The target is a HEAT repeat domain-containing protein from Fusobacterium, possibly a single domain of it.

Target sequence: MIVGGEFYLKNSNFNEILCKLSKDKNHYQHENIALIFENLHSPKLINCVYNLAVMELDYTKEDEFFNIARKCTYALGYTNTPKAKEKLELLAKNENELIREYAIKQLNRHDFTDKDVEEQD

Starting nanobody binder, numbered sequentially along the chain: EVKLVESGGGLVQPGGSLRLSCAASGRIFRILYMGWYRQTPGKQRDLVAGIFEFGVRYYGDSVKGRFTISRDNTKNTVYLQMNSLKPEDTAVYYCAAWIVLLDTGSLRPYWGQGTQVTVSS

The two are predicted to dock like this:
Amino acid sequence: MIVGGEFYLKNSNFNEILCKLSKDKNHYQHENIALIFENLHSPKLINCVYNLAVMELDYTKEDEFFNIARKCTYALGYTNTPKAKEKLELLAKNENELIREYAIKQLNRHDFTDKDVEEQD
Amino acid sequence: EVKLVESGGGLVQPGGSLRLSCAASGRIFRILYMGWYRQTPGKQRDLVAGIFEFGVRYYGDSVKGRFTISRDNTKNTVYLQMNSLKPEDTAVYYCAAWIVLLDTGSLRPYWGQGTQVTVSS
């Protein structure tokens, strides 16, 4: 398994590590990160989840199902906050038809009434 | 019940080496992340090193190049090889993990009780 770049974090925060790793294009683990986002669905990570959903990655060009984006839409849906809804609404306008479909499904599955919090970058 | 048990701490001279182990036990579906943190009295726990299930590793600035983290997924165990130890490395070392529980599928953080490392002449 190829090791990504080094990450230096004060306070050793799992959310900070995960978000930095999601932005780094020098590895092949972005779908695994999206799966972690889905399992965690932290309201602190909404921006990082959205950015991963729309990130262009050369090594994922063979993925005709857009599994990274799909998992990110689930993460946003499970987060269930107004900010997560806002990001799903942006994804529902994405140029890619399948990503739009994933986002719309999540918009229809949740009420987005959970409370937003101070977010990660 | 999930437990994290650290071992391998002790007293060592400056320039020496120690190897810490942390074993996770219980009804575990998968361990997404394991890490080592350390704490001196009166301070917050600082990241020493972390490793994801898929092999990406992180190191704190003060240990880069001297410490190596690894994991054995067949034993649910993480290791910290500490070389070129300095008095500044003296601390209680804690294992932490983000674990998906077998029974619920929930992702939860867990901490060990800590193991003392003392680097002294």

Every structure and effect on binding described here comes from computation, not from experiment.

## Round 1: F52Y

F52Y adds a hydroxyl to Phe52 in the binder's CDR2, whose ring lies among the target's helical residues Phe14, Ile17, Leu18, Leu21 and Ile36. Compared with the parent sequence, here the starting design, the variant is predicted to bind worse, and Phe52 stays. The variant cannot be placed on the target with confidence, so its contacts are unknown. A plausible reason for the loss is that these nonpolar side chains offer a buried hydroxyl no hydrogen-bond partner.

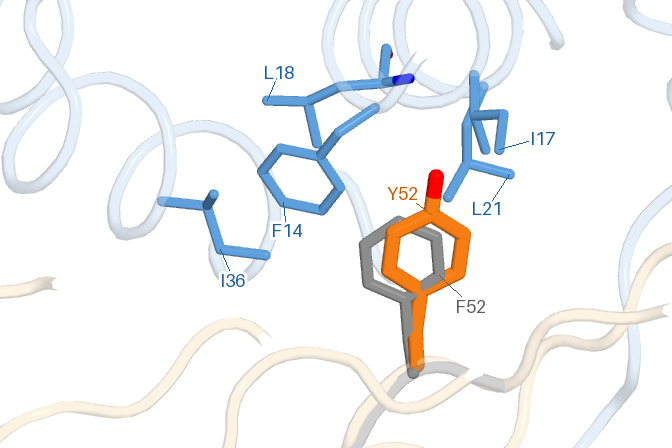
F52Y laid onto the parent's pose, with the old side chain in gray, the new one in orange, and target Phe14, Ile17, Leu18, Leu21 and Ile36 in blue. Each close-up shows one of several predicted models, with close polar atoms joined by dashes; a bond that most other predictions lack is treated as absent in the text.

## Round 2: V56I

V56I adds one carbon to Val56 in CDR2, which touches target Leu21. Placed in the parent sequence, the mutation shifts predicted binding favorably, and it is carried forward. Ile56 keeps Leu21 and also reaches target Phe7 and His27. The longer branch probably fills space that valine leaves open, while preserving its hydrophobic, beta-branched character.

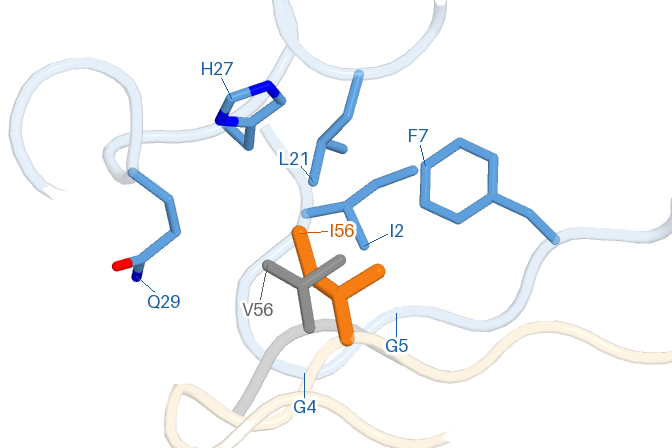
V56I, with target residues including Phe7, Leu21, His27 and Gln29.

## Round 3: Y59M

Y59M replaces Tyr59 in CDR2, which rests against target Glu6 and Tyr8 and forms backbone hydrogen bonds with Phe7 and Leu9 of the same strand. With Y59M, the binder is expected to rank alongside the parent sequence, which remains unchanged. Met59 retains the Tyr8 contact and the bond to Phe7. The bond to Leu9 disappears, and neither Met59 nor binder Arg57 packs against Glu6. Apparently a flexible nonpolar side chain can stand in for the ring.

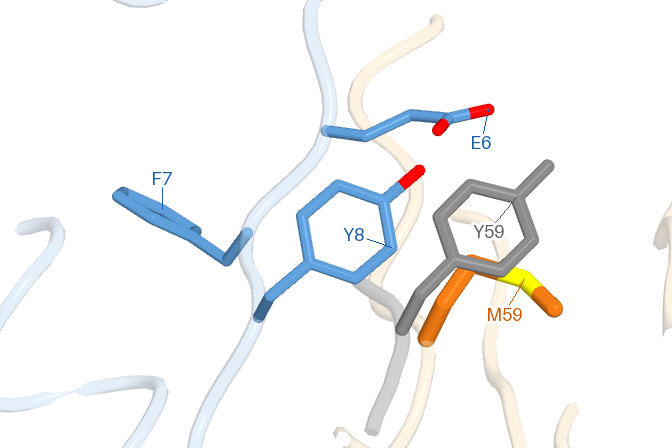
Y59M beside target Glu6, Phe7 and Tyr8.

## Round 4: G55I

G55I puts a branched side chain on Gly55 in CDR2, which only grazes target Gly4 and Gly5. The variant's computed binding is equivalent to that of the parent sequence, and it is not adopted. Ile55 merely brushes the target from Ile2 to Gly5. Elsewhere, binder Leu32 and Glu53 engage target Asn32 and binder Leu47 meets target Ile17, while binder Phe52 leaves Ile17 and binder Phe54 leaves target Gln29 and Asn32. These gains and losses may cancel.

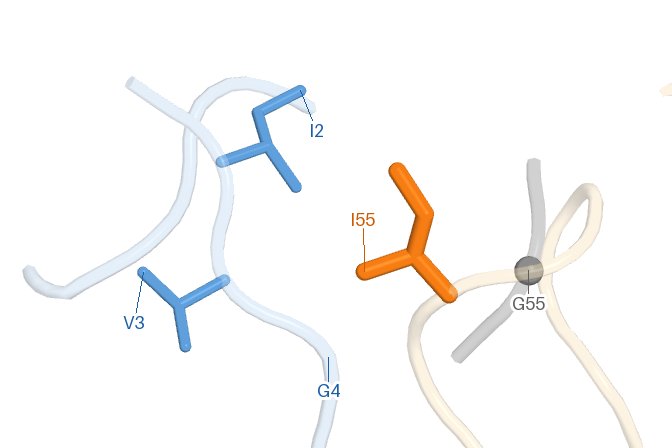
G55I near target Ile2, Val3 and Gly4.

## Round 5: Y58V

Y58V shrinks Tyr58 in CDR2, which contacts target Phe7, Leu9 and Ile17. In the parent sequence, the mutation produces a large favorable shift in predicted binding, and it is kept. Val58 gives up Phe7 but holds Leu9 and Ile17, and the binder's framework residue Leu47 now touches both as well. The space between the target's strand and helix seems too tight for a ring, so a compact side chain may let the neighboring surfaces settle together.

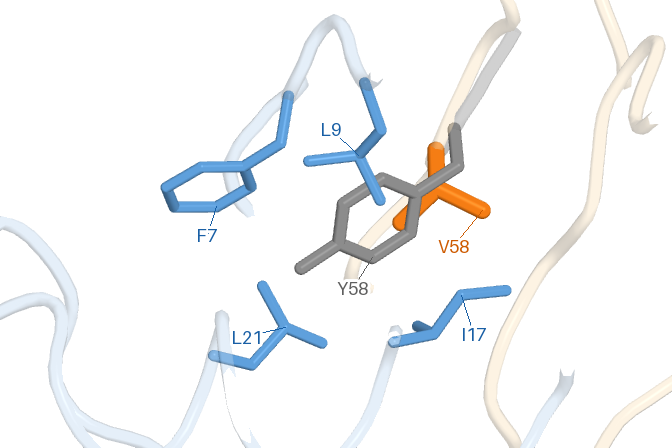
Y58V among target Phe7, Leu9, Ile17 and Leu21.

## Round 6: W98A

W98A removes the indole of Trp98 in CDR3, which leans on target Phe14. With W98A, the binder is predicted to rank below the parent sequence, so Trp98 is retained. Ala98 still touches Phe14, but a methyl group presumably covers much less of that ring than tryptophan does. Keeping a contact partner need not mean keeping the same buried surface.

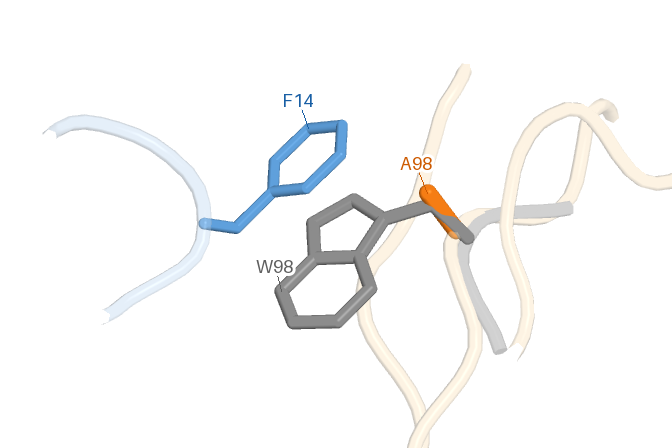
W98A next to target Phe14.

## Round 7: I56N

I56N introduces an amide at Ile56 in CDR2, which now contacts target Phe7, Leu21, His27 and Gln29. Set against the parent sequence, the variant has far worse modelled binding and is discarded. Asn56 loses all of these partners and touches only target Gly4. Together with the gain from valine to isoleucine, this suggests that the site rewards nonpolar bulk reaching toward Phe7 and Leu21.

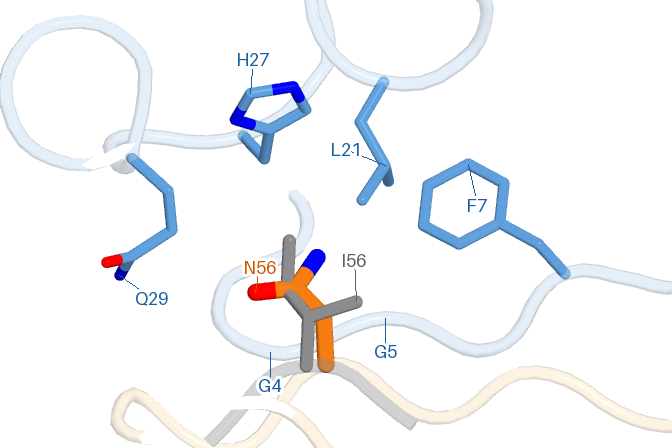
I56N with target Gly4, Gly5, Phe7, Leu21, His27 and Gln29.

## Round 8: E53A

E53A removes the charge of Glu53, a CDR2 residue with no persistent target contact. Introduced into the parent sequence, it leaves predicted binding about where it was, and Glu53 stays. Ala53 likewise finds no lasting partner. Although both of its neighbors engage the target, this side chain appears to contribute little.

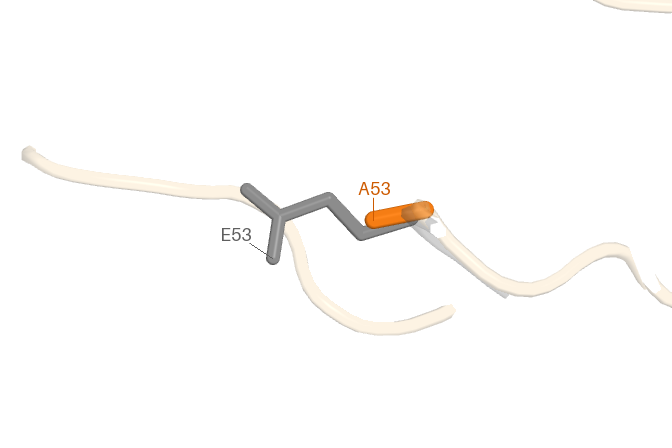
E53A, with no target residue close enough to be drawn.

## Round 9: F54L

F54L puts an aliphatic side chain in place of Phe54 in CDR2, which lies against target Gln29, Asn32 and Ile36. With F54L, the binder is expected to rank far below the parent sequence, and the mutation is dropped. Leu54 contacts target Tyr28 and Gln29, with a backbone hydrogen bond to the latter, but leaves Asn32 and Ile36. Binder Phe52 also loses target Phe14 and Ile36, and binder Leu107 loses target Leu40. The binder seems to shift away from its hydrophobic packing, and new hydrogen bonds from its Arg30 and Leu47 to target Asn32 and Ser12, respectively, apparently do not compensate.

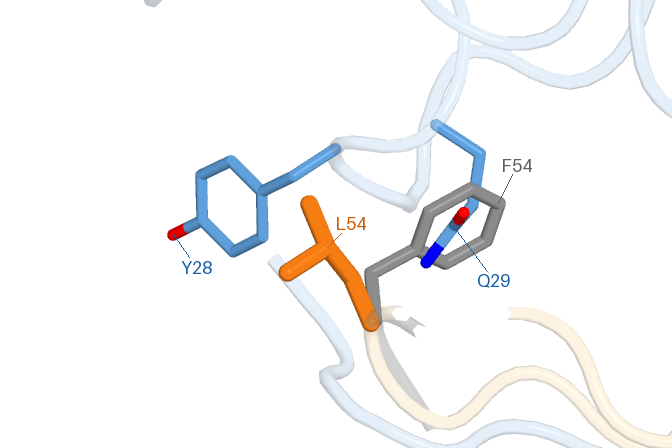
F54L, with the parent binder laid onto the new pose, beside target Tyr28 and Gln29.

## Round 10: F54I

F54I substitutes a beta-branched residue for the same binder ring, which touches target Gln29, Asn32 and Ile36. The variant is computed to bind far worse than the parent sequence, and Phe54 remains. Ile54 keeps only Asn32, and binder Ile56 loses target His27. Since leucine and isoleucine both miss Ile36, hydrophobicity alone looks insufficient, and the reach and flat face of the ring probably matter.

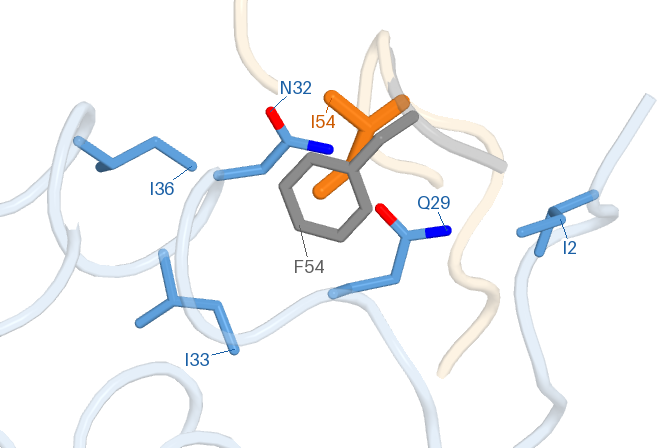
F54I with target Ile2, Gln29, Asn32, Ile33 and Ile36.

## Round 11: L107Y

L107Y enlarges Leu107 in CDR3, which sits against target Asn39 and Leu40. Placed in the parent sequence, it shifts modelled binding unfavorably and is not kept. Tyr107 touches the same residues, so the contacts do not explain the loss.

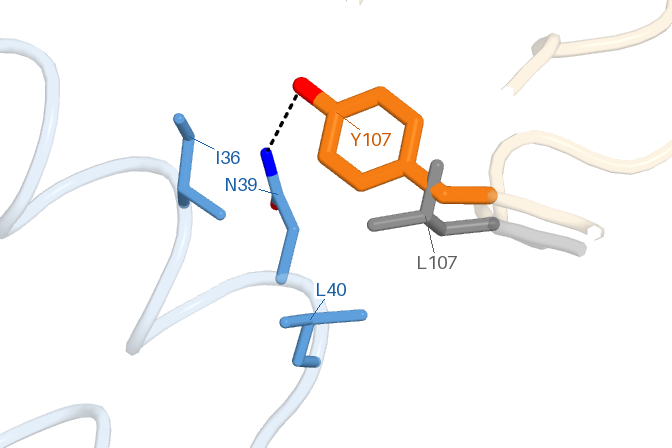
L107Y near target Ile36, Asn39 and Leu40.

## Round 12: Y59R

Y59R brings a positive charge to binder position 59, where tyrosine contacts target Glu6 and Tyr8 and pairs its backbone with Phe7 and Leu9. With Y59R, the binder is predicted to rank below the parent sequence, and Tyr59 stays. Arg59 preserves the backbone bonds and the Tyr8 contact, and forms a salt bridge with Glu6. That ion pair may not repay the cost of desolvating and ordering arginine, which would fit the tolerance for uncharged methionine here.

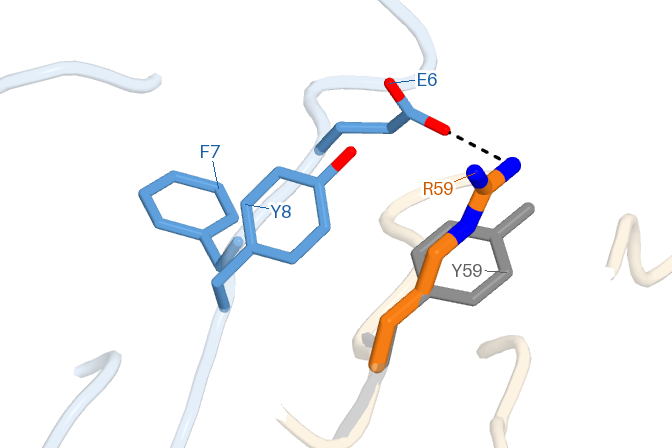
Y59R beside target Glu6, Phe7 and Tyr8.

## Round 13: V58F

V58F places a ring at Val58 in CDR2, which touches target Leu9 and Ile17. Compared with the parent sequence, the variant has far worse predicted binding and is set aside. Phe58 keeps both partners and adds target Phe7 and Leu21, yet more contacts need not mean a better fit. Phenylalanine and tyrosine both trail valine, which points to aromatic bulk, more than the hydroxyl, as the likely difficulty.

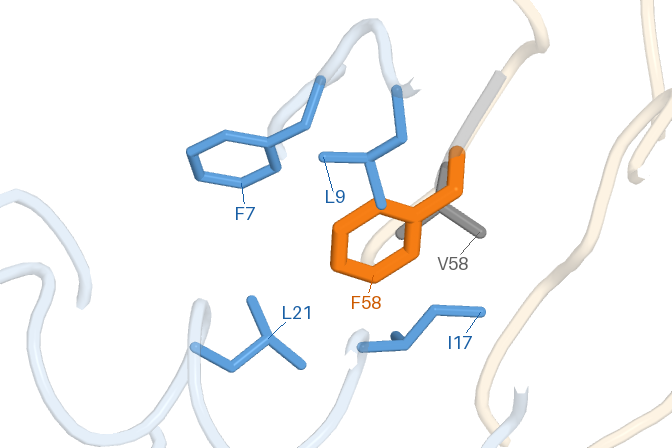
V58F among target Phe7, Leu9, Ile17 and Leu21.

## Round 14: L32Y

L32Y changes Leu32 in the binder's CDR1, which makes only glancing contact with target Ile36. Added to the parent sequence, the mutation shifts computed binding favorably, and it is carried forward. Tyr32 lies against Ile36 and forms a hydrogen bond with target Asn39, while binder Phe54 gains target Ile33. Tyrosine probably suits this helix because its ring finds a nonpolar surface with a polar partner close by.

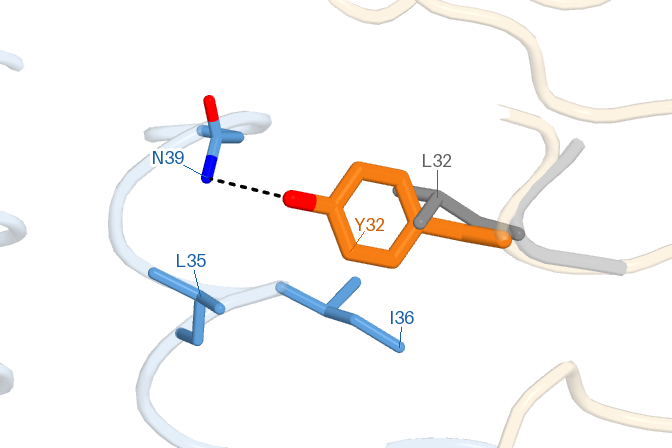
L32Y with target Leu35, Ile36 and Asn39.

## Round 15: V58F

V58F is now made in the binder carrying Tyr32, where Val58 still contacts target Leu9 and Ile17. The resulting binder is expected to rank below the parent sequence, so Val58 stays. Phe58 again adds target Phe7 and Leu21. Binder Val100 and Leu107 make new interactions with target Asn39, but binder Leu47, Phe54 and Asp61 lose their packing against target Leu9, Ile33 and Lys10, respectively. The ring seems to be accommodated at the expense of other parts of the interface.

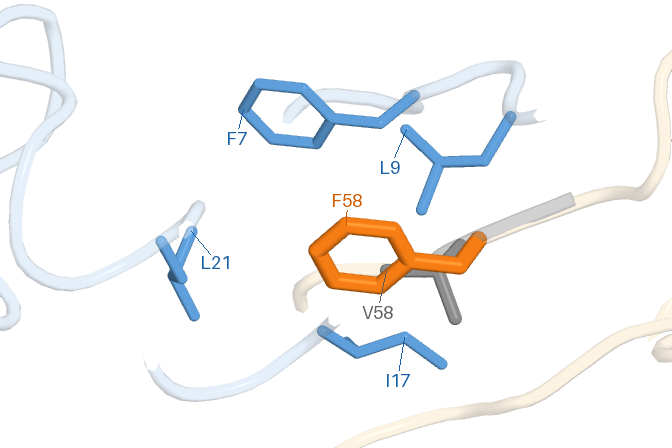
V58F with target Phe7, Leu9, Ile17 and Leu21.

## Round 16: F54E

F54E puts a carboxylate in place of binder Phe54, which now contacts target Gln29, Asn32, Ile33 and Ile36. The variant's modelled binding is far worse than that of the parent sequence, and it is rejected. Glu54 keeps the polar Gln29 and Asn32 but loses both isoleucines. As with the aliphatic replacements, loss of the ring's packing is the likely cause, perhaps compounded by a charge beside nonpolar surface.

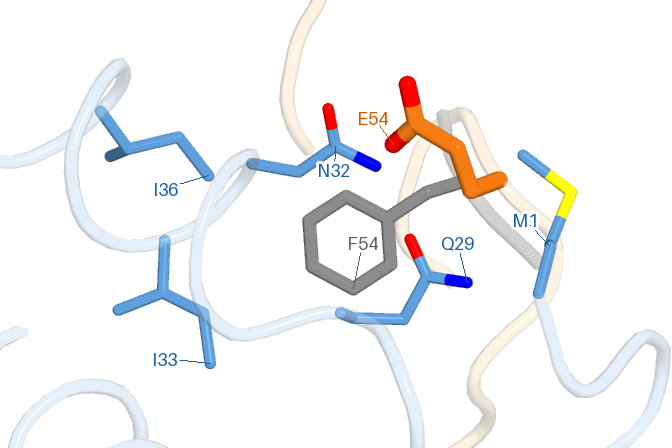
F54E with target Met1, Gln29, Asn32, Ile33 and Ile36.

## Round 17: Y33F

Y33F removes the hydroxyl from Tyr33 in CDR1, which rests on target Phe14. In the parent sequence, it leaves predicted binding essentially unchanged, and Tyr33 is retained. Phe33 maintains the contact, suggesting that the ring does the work here.

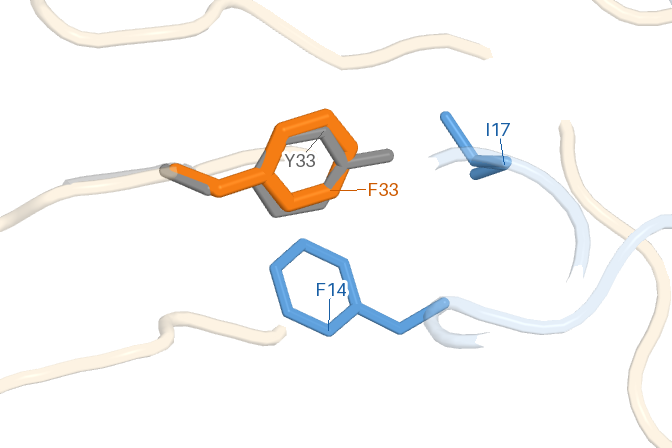
Y33F near target Phe14 and Ile17.

## The resulting design

The best design carries V56I, Y58V and L32Y. It is predicted to bind far better than the starting nanobody, and its interface is modelled with confidence.

Final sequence: EVKLVESGGGLVQPGGSLRLSCAASGRIFRIYYMGWYRQTPGKQRDLVAGIFEFGIRVYGDSVKGRFTISRDNTKNTVYLQMNSLKPEDTAVYYCAAWIVLLDTGSLRPYWGQGTQVTVSS

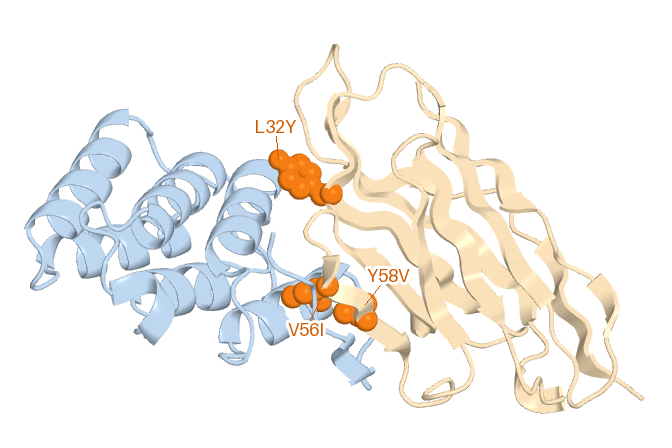
The whole final complex, with the target in pale blue, the binder in pale orange, and the side chains introduced by L32Y, V56I and Y58V as orange spheres.

The predictions favor a binder that covers the nonpolar faces of the target's helices while pairing with its strand. CDR2 carries much of this interface. Binder Phe52 sits among the hydrophobic helical residues, and the backbones of binder Arg57, Tyr59 and Asp61 bond to the target between Gly5 and Leu9. Among the residues tried, the preferred ones are phenylalanine at binder positions 52 and 54, isoleucine at 56, and the compact valine at 58, with framework Leu47 packing alongside. Around this core, the models favor binder Tyr32 against target Ile36 and Asn39, aromatic rings at binder positions 33 and 98 against target Phe14, and binder Leu107 against target Asn39 and Leu40.

In the binder, the predictions argue against a hydroxyl at 52, aliphatic or acidic replacements at 54, a small polar residue at 56, a ring at 58, arginine at 59, truncation at 98 and tyrosine at 107. They tolerate Y33F, E53A, G55I and Y59M without rewarding them. Overall, they favor side chains matched in size and polarity to each site over those that simply touch more of the target.